# Substitutions in a minibinder against a Hallella sigma subunit

The target was the RNA polymerase subunit sigma from Hallella, or possibly one domain of it.

Target sequence: MDALSNRLAAFLRLMRSSALLITDGDRANMDVLLTMLGALDKDIVESYFGLRNQAPQSVEQLAAKHHISVEQMQHIIDTDLRRIAISPEWQMMWRKLPELVKKRAEAMHL

Starting binder sequence: SEEERERRRLAKELLGIDPETFSRYYRFMVENRELVRANAGLSEEGLDRIYRSKYREYQRRFPGIPIDEEQFRARLAA

In silico complex, binder last:
């Protein structure tokens, strides 16, 4: 994935792993952004990152669930992340995050 | 910037949106998020008028990037 998408992916992983660093307001704002993907793609991204109190699902599990190849499912997830990553809403959200949160997200390799 | 150039390139590649149109859309959304925040002290009716006015403007200027009004308002408020 490209640098823009990696930053978003790291934030989404942080949302799952850190109840204290990510505010309810930031969670609500991300929910608005995920809605831009449409219901099916939103569910895929939320399942992949284990958001909304569910266990993360692998690309293999999601591909099987949706009756497509692993390569096709990976392409969907990558494209979904890129669509959010280029949005003005995501850029403004990222820009306004506290520096501690930005540093923690940037330190994540996933 | 390099990030801005990448976003414009990806908008064309992923969404079929002309880079110049994407830049105008991007600026419109940023400016109107600021407008909504600057008017946060208005009554619900006052804010509703702003949202409706800006949504009509959005539809005129960006027919190739459709969004329903509910989602438009949510993205400006986010």
């Amino acid at each position: 994935m490209d640098a823009l998408s990696n930053r978003l992916a790291a934030f989404l992983r942080l949302m799952r792993s850190s109840a204290l660093l990510i505010t309810d307001g930031d969670r609500a704002n991300m929910d608005v952004l995920l809605t831009m993907l449409g219901a099916l793609d939103k569910d895929i991204v939320e399942s992949y990152f284990g958001l909304r109190n569910q266990a993360p699902q692998s690309v293999e599990q999601l591909a099987a669930k949706h009756h497509i190849s692993v390569e096709q499912m990976q392409h969907i997830i990558d494209t979904d992340l890129r669509r959010i990553a280029i949005s003005p809403e995501w850029q403004m959200m990222w820009r306004k995050l506290p520096e501690l949160v930005k540093k923690r997200a940037e330190a994540m390799h996933l | 910037s390099e990030e801005e150039r990448e976003r414009r390139r990806l908008a064309k590649e992923l969404l079929g949106i002309d880079p110049e149109t994407f830049s105008r859309y991007y600026r419109f959304m940023v400016e109107n998020r600021e407008l909504v925040r600057a008017n946060a002290g208005l009554s619900e009716e006052g804010l509703d008028r702003i949202y409706r006015s800006k949504y009509r403007e959005y539809q005129r200027r960006f027919p190739g990037i459709p969004i329903d009004e509910e989602q438009f308002r949510a993205r400006l408020a986010a």

All structures and changes in binding described here were computed, and none was checked by experiment.

## The binder's helices 4 and 2

The first candidate changed the binder's Ala74 to Tyr in helix 4, where the alanine rested against the target's Val32. This was predicted to be very harmful, and the starting design remained the template, the best design so far. No reliable binding arrangement emerged, possibly because a ring fitted poorly where a methyl group had sat.

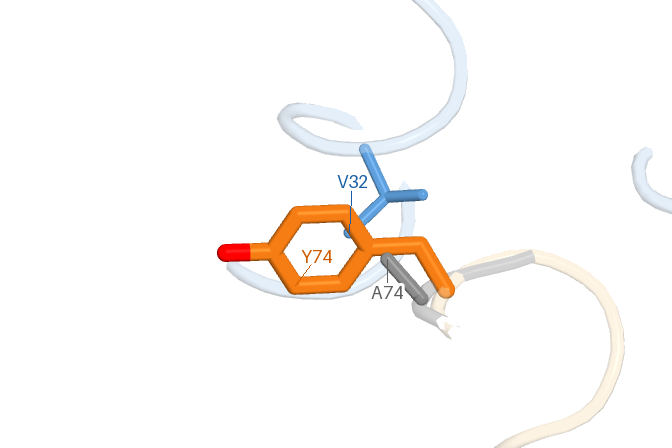
Ala74 to Tyr overlaid on the template's pose near Val32, with the old side chain gray, the new one orange and target residues blue. These views use one predicted model apiece and draw its polar contacts as dashes; the discussion ignores those that don't recur across predictions.

In helix 2, Phe22 lay against the target's Ile86. Changing Phe22 to Tyr was predicted to destabilize the complex greatly. The binder's placement became uncertain, so any explanation is tentative, but the added hydroxyl may have been costly to bury beside a hydrocarbon side chain.

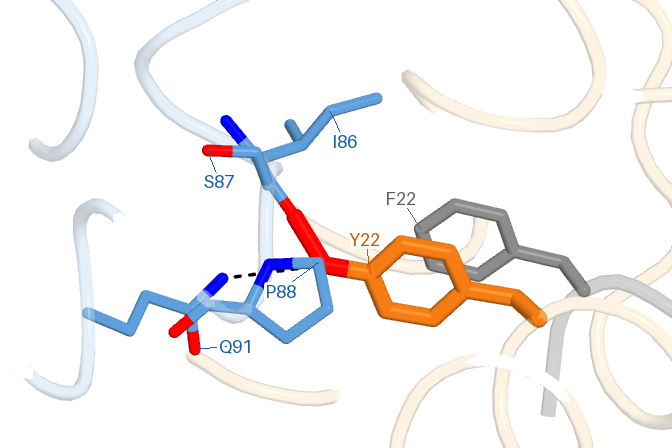
Phe22 to Tyr, with the target's Ile86, Ser87, Pro88 and Gln91.

The next candidate took Arg75 to Gln in helix 4. The arginine touched the target's Met36 and formed a salt bridge with its Glu89. The prediction was strongly unfavorable, with no dependable pose. Glutamine is shorter and neutral, so loss of the charge pair was a likely cause.

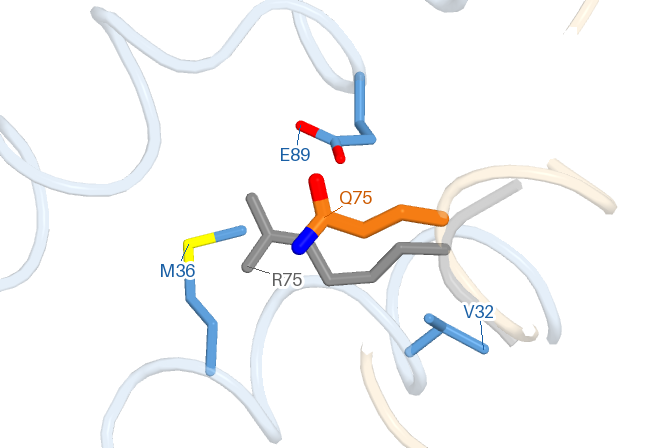
Arg75 to Gln overlaid on the template's pose, with the target's Val32, Met36 and Glu89.

Phe22 to Leu offered the target's Ile86 an aliphatic partner in place of the ring. It was predicted to be very harmful and left the binding mode unresolved. Together with the tyrosine result, this suggested that the position needed both the shape and the nonpolar character of phenylalanine.

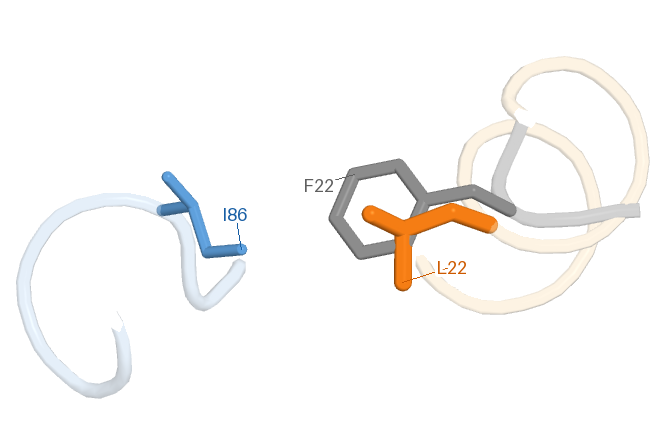
Phe22 to Leu overlaid on the template's pose, beside the target's Ile86.

Arg75 to Tyr placed a ring where arginine had met the target's Met36 and Glu89. This was predicted to destabilize the complex, though less severely than glutamine had. Again no trustworthy pose was found. A ring might preserve some nonpolar contact, but neither replacement could supply a positive charge for the glutamate.

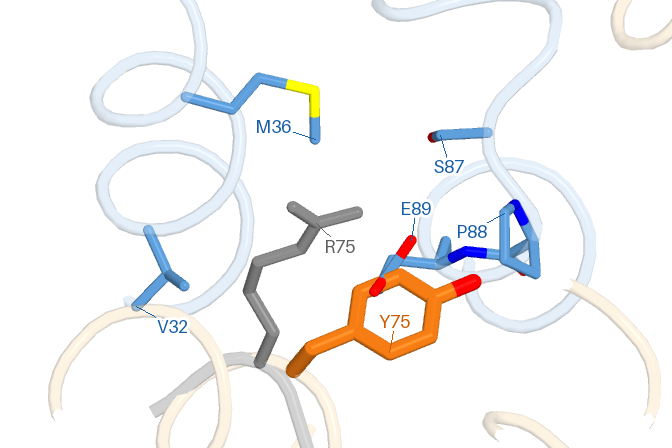
Arg75 to Tyr overlaid on the template's pose, with target residues including Met36 and Glu89.

## Helix 1 and the binder's tail

Arg7 of the binder's helix 1 leaned on the target's Ile86. Substituting Arg7 to Ser was predicted to do considerable harm. The complex could not be modelled with confidence. Arginine's long stem can act as a hydrophobic surface, which serine was probably too short to provide.

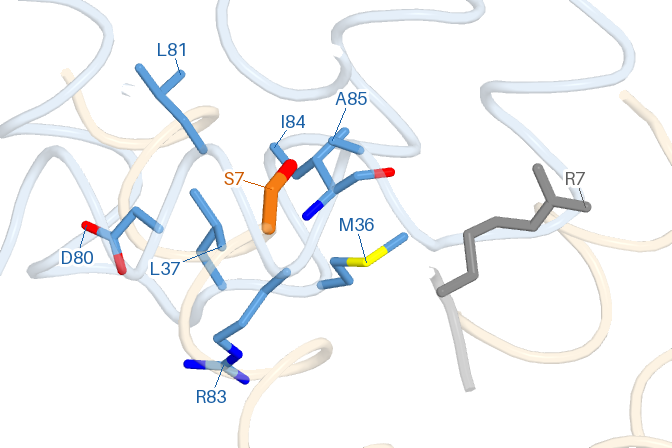
Arg7 to Ser overlaid on the template's pose, with target residues including Arg83, Ile84 and Ala85.

The neighboring Glu6 touched the target's Leu4 and lay near the like charge of its Asp2. The candidate carrying Glu6 to Val was predicted to be strongly destabilized, and it had no well-defined pose. The contacts did not explain this, since removing a repulsion should help. Valine's low helix propensity was one possible cause.

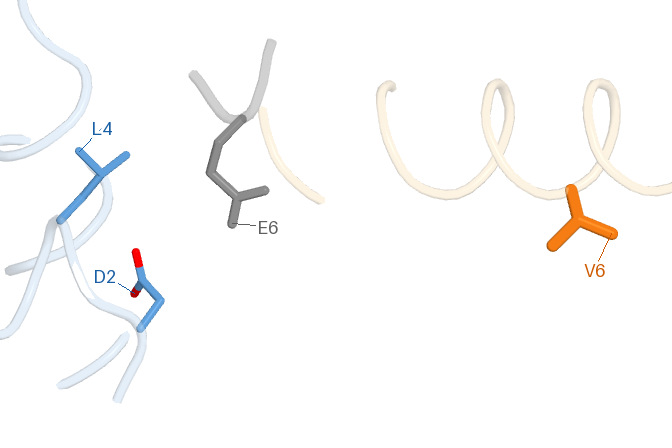
Glu6 to Val overlaid on the template's pose, with the target's Asp2 and Leu4.

At the binder's C-terminus, Ala78 sat against the target's Asn29 and Val32. Ala78 to Arg was predicted to be very harmful, giving no credible arrangement of the chains. A long, charged side chain may have been ill suited to this partly hydrophobic surface. The template was still the starting design.

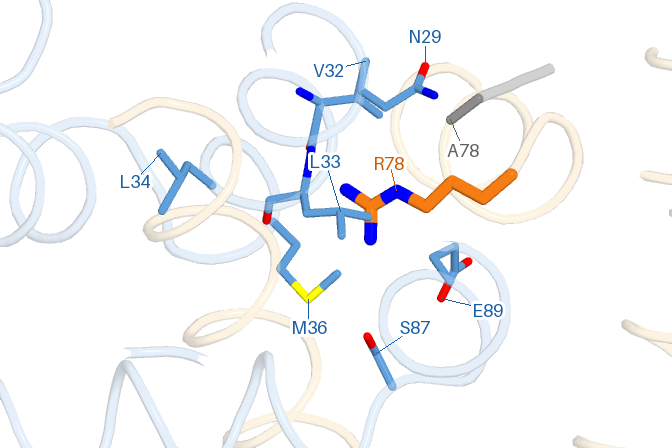
Ala78 to Arg overlaid on the template's pose, with target residues including Asn29, Val32 and Leu33.

## Around the target's Lys96, Ile86 and Pro88

Arg33 to His altered a helix 2 residue whose positive charge lay close to the target's Lys96. The substitution was predicted to stabilize the complex greatly, and this candidate became the template. His33 settled against the target's Met92 and hydrogen-bonded to Lys96. Elsewhere, the binder's Arg7 gained contact with the target's Leu4, and Ala78 gained a backbone hydrogen bond with its Asn29. Histidine is mostly uncharged at neutral pH, so it probably relieved the repulsion while offering the methionine a flat ring.

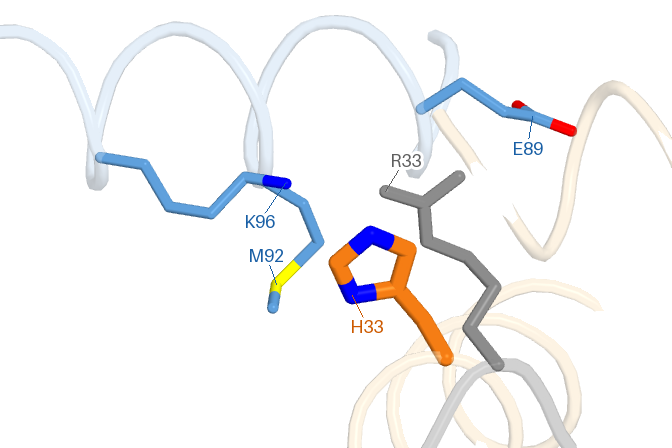
Arg33 to His, with the target's Glu89, Met92 and Lys96.

On the His33 template, Leu10 to Lys replaced a helix 1 side chain that contacted the target's Ile86. A large destabilization was predicted, and the binder found no convincing position. Lysine likely brought charge into a hydrophobic contact, on a target helix that already carried Arg82 and Arg83.

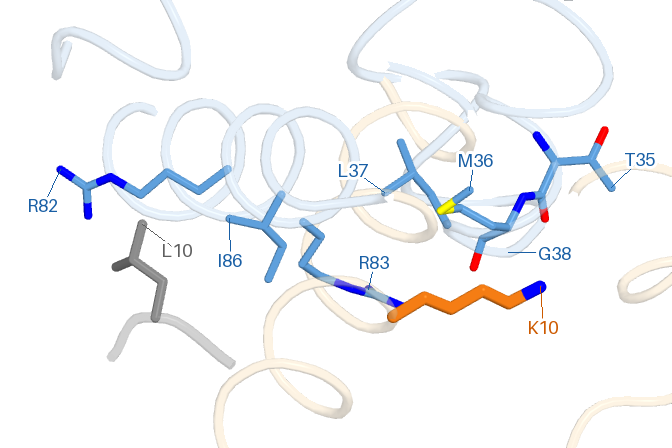
Leu10 to Lys overlaid on the template's pose, with target residues including Arg82, Arg83 and Ile86.

The binder's Tyr25, in helix 2, lay against the target's Pro88. Tyr25 to Phe, which removed only the hydroxyl, was predicted to be very harmful and yielded no reliable pose. The ring contact alone could not account for this. The hydroxyl may have mattered because the target's Glu89 was nearby.

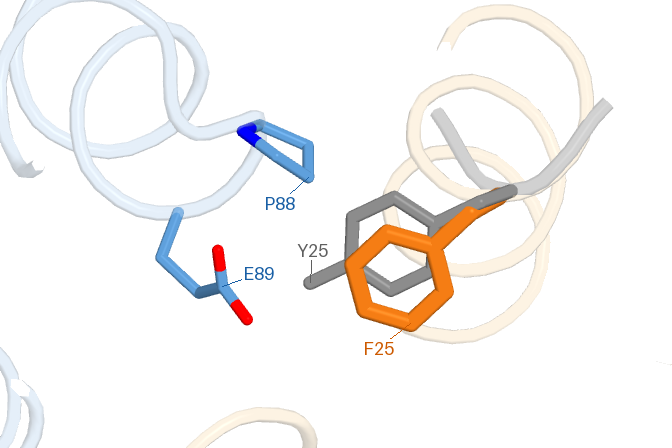
Tyr25 to Phe overlaid on the template's pose, with the target's Pro88 and Glu89.

## The surface around the target's Val32

Ala74 to Tyr was tried again, now with His33 present and the alanine still touching the target's Val32. Once more it was predicted to be very harmful. This time a pose was obtained, in which Tyr74 contacted the same valine and found no new partner. The extra bulk apparently added nothing useful and may have hindered close approach.

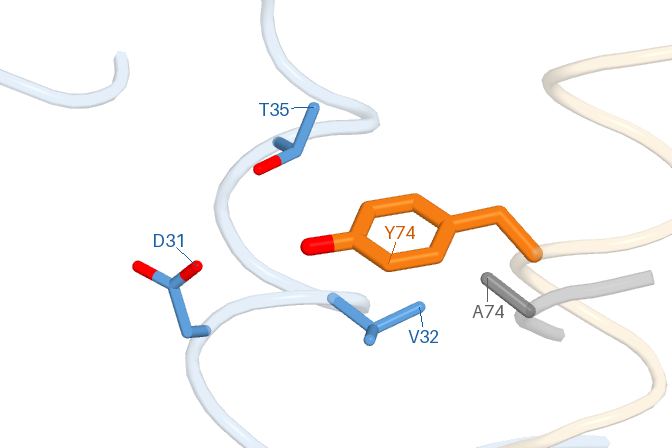
Ala74 to Tyr, with the target's Asp31, Val32 and Thr35.

Ala78 to Ile modified the terminal residue, which in this template touched the target's Asn29 and made backbone hydrogen bonds with Asn29 and Lys96. The substitution was predicted to be helpful and was carried forward with His33. Ile78 reached the target's Asn29, Val32, Leu33, Glu89, Met92 and Met93, keeping the backbone bond to Lys96 but not that to Asn29. The binder's Tyr25 gained a hydrogen bond to Glu89, while His33 lost its bond to Lys96. Isoleucine probably filled a largely hydrophobic hollow that was too roomy for alanine and too nonpolar for arginine.

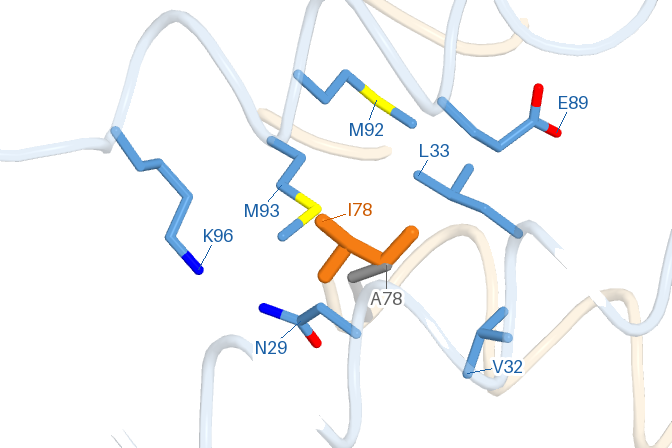
Ala78 to Ile, with the target's Asn29, Val32, Leu33, Glu89, Met92, Met93 and Lys96.

## Contacts with the target's Pro88 and Arg83

In the template bearing His33 and Ile78, Tyr25 both covered the target's Pro88 and hydrogen-bonded to its Glu89. Tyr25 to Val was predicted to destabilize the complex severely. Val25 made no persistent contact with the target. The binder's Tyr26 also lost its hydrogen bond to the target's Gln91, and Ile78 lost contact with Met93. Given the phenylalanine result, this position seemed to need tyrosine's full reach, including the hydroxyl.

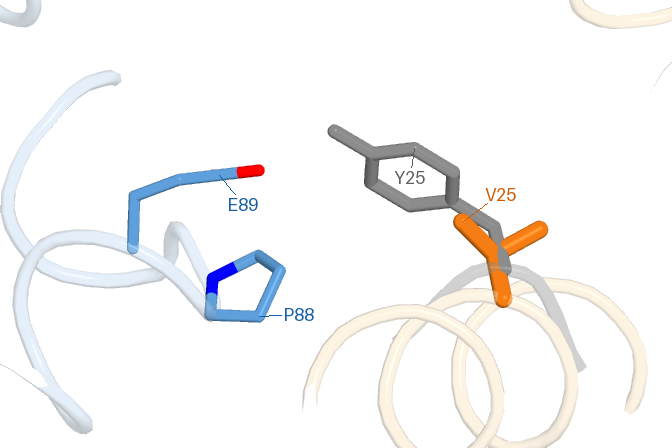
Tyr25 to Val, with the target's Pro88 and Glu89.

The binder's Leu15, in helix 1, pressed against the target's Arg83. Trimming Leu15 to Ala was predicted to be very harmful, and the pose became indeterminate. A methyl group probably could not replace leucine's fit against the arginine.

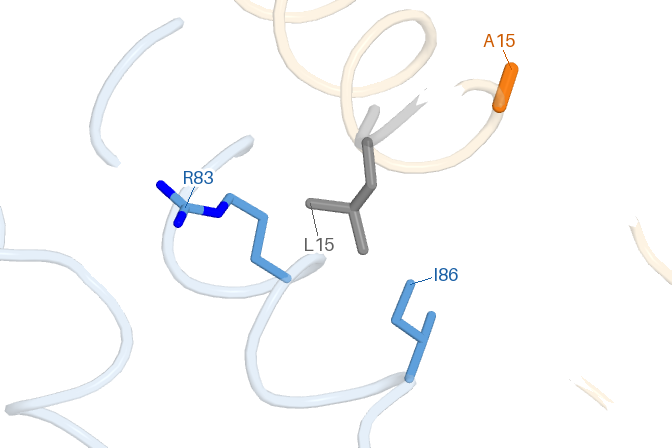
Leu15 to Ala overlaid on the template's pose, with the target's Arg83 and Ile86.

Leu15 to Gln put a polar side chain of similar size at the same Arg83 contact. It too was predicted to cause a large destabilization, without a dependable pose. Although an amide can accept hydrogen bonds from arginine, the contact may have relied on the arginine's nonpolar stem.

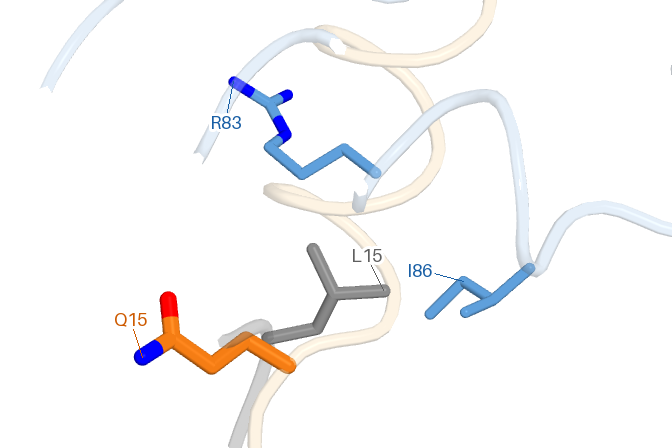
Leu15 to Gln overlaid on the template's pose, with the target's Arg83 and Ile86.

Leu15 to Met exchanged the branched partner of the target's Arg83 for a flexible, unbranched one. The prediction was again that it would be very harmful, and no clear binding mode appeared. Hydrophobicity alone thus seemed insufficient, and leucine's particular shape may have been what all these replacements lacked.

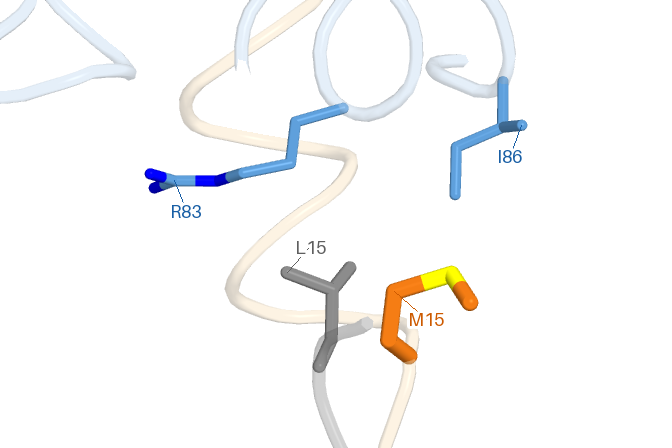
Leu15 to Met overlaid on the template's pose, with the target's Arg83 and Ile86.

## What the target wants from a binder

The best design combined Arg33 to His with Ala78 to Ile. It had a confidently modelled interface and was predicted to bind far better than the starting design.

Final binder sequence: SEEERERRRLAKELLGIDPETFSRYYRFMVENHELVRANAGLSEEGLDRIYRSKYREYQRRFPGIPIDEEQFRARLAI

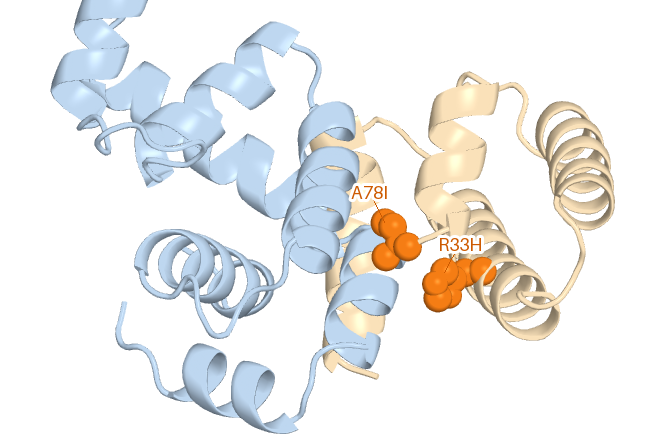
The final complex, with the target pale blue, the binder pale orange and the substituted side chains as orange spheres.

The predictions favored closely fitted nonpolar surfaces: the binder's Leu10, Phe22 and the stem of Arg7 against the target's Ile86, Leu15 against its Arg83, and Ile78 among its Val32, Leu33, Met92 and Met93. They also favored a small Ala74 opposite the target's Val32 and a mostly neutral His33 beside its Met92 and Lys96. The target's Glu89 was best served by a salt bridge from Arg75 and a hydrogen bond from Tyr25, whose ring covered Pro88.

The predictions argued against positive charge at binder positions 10, 33 and 78, a bulky ring at 74, valine in place of Glu6, and loss of the arginines at 7 and 75. At positions 15, 22 and 25, even conservative substitutions were predicted to be harmful.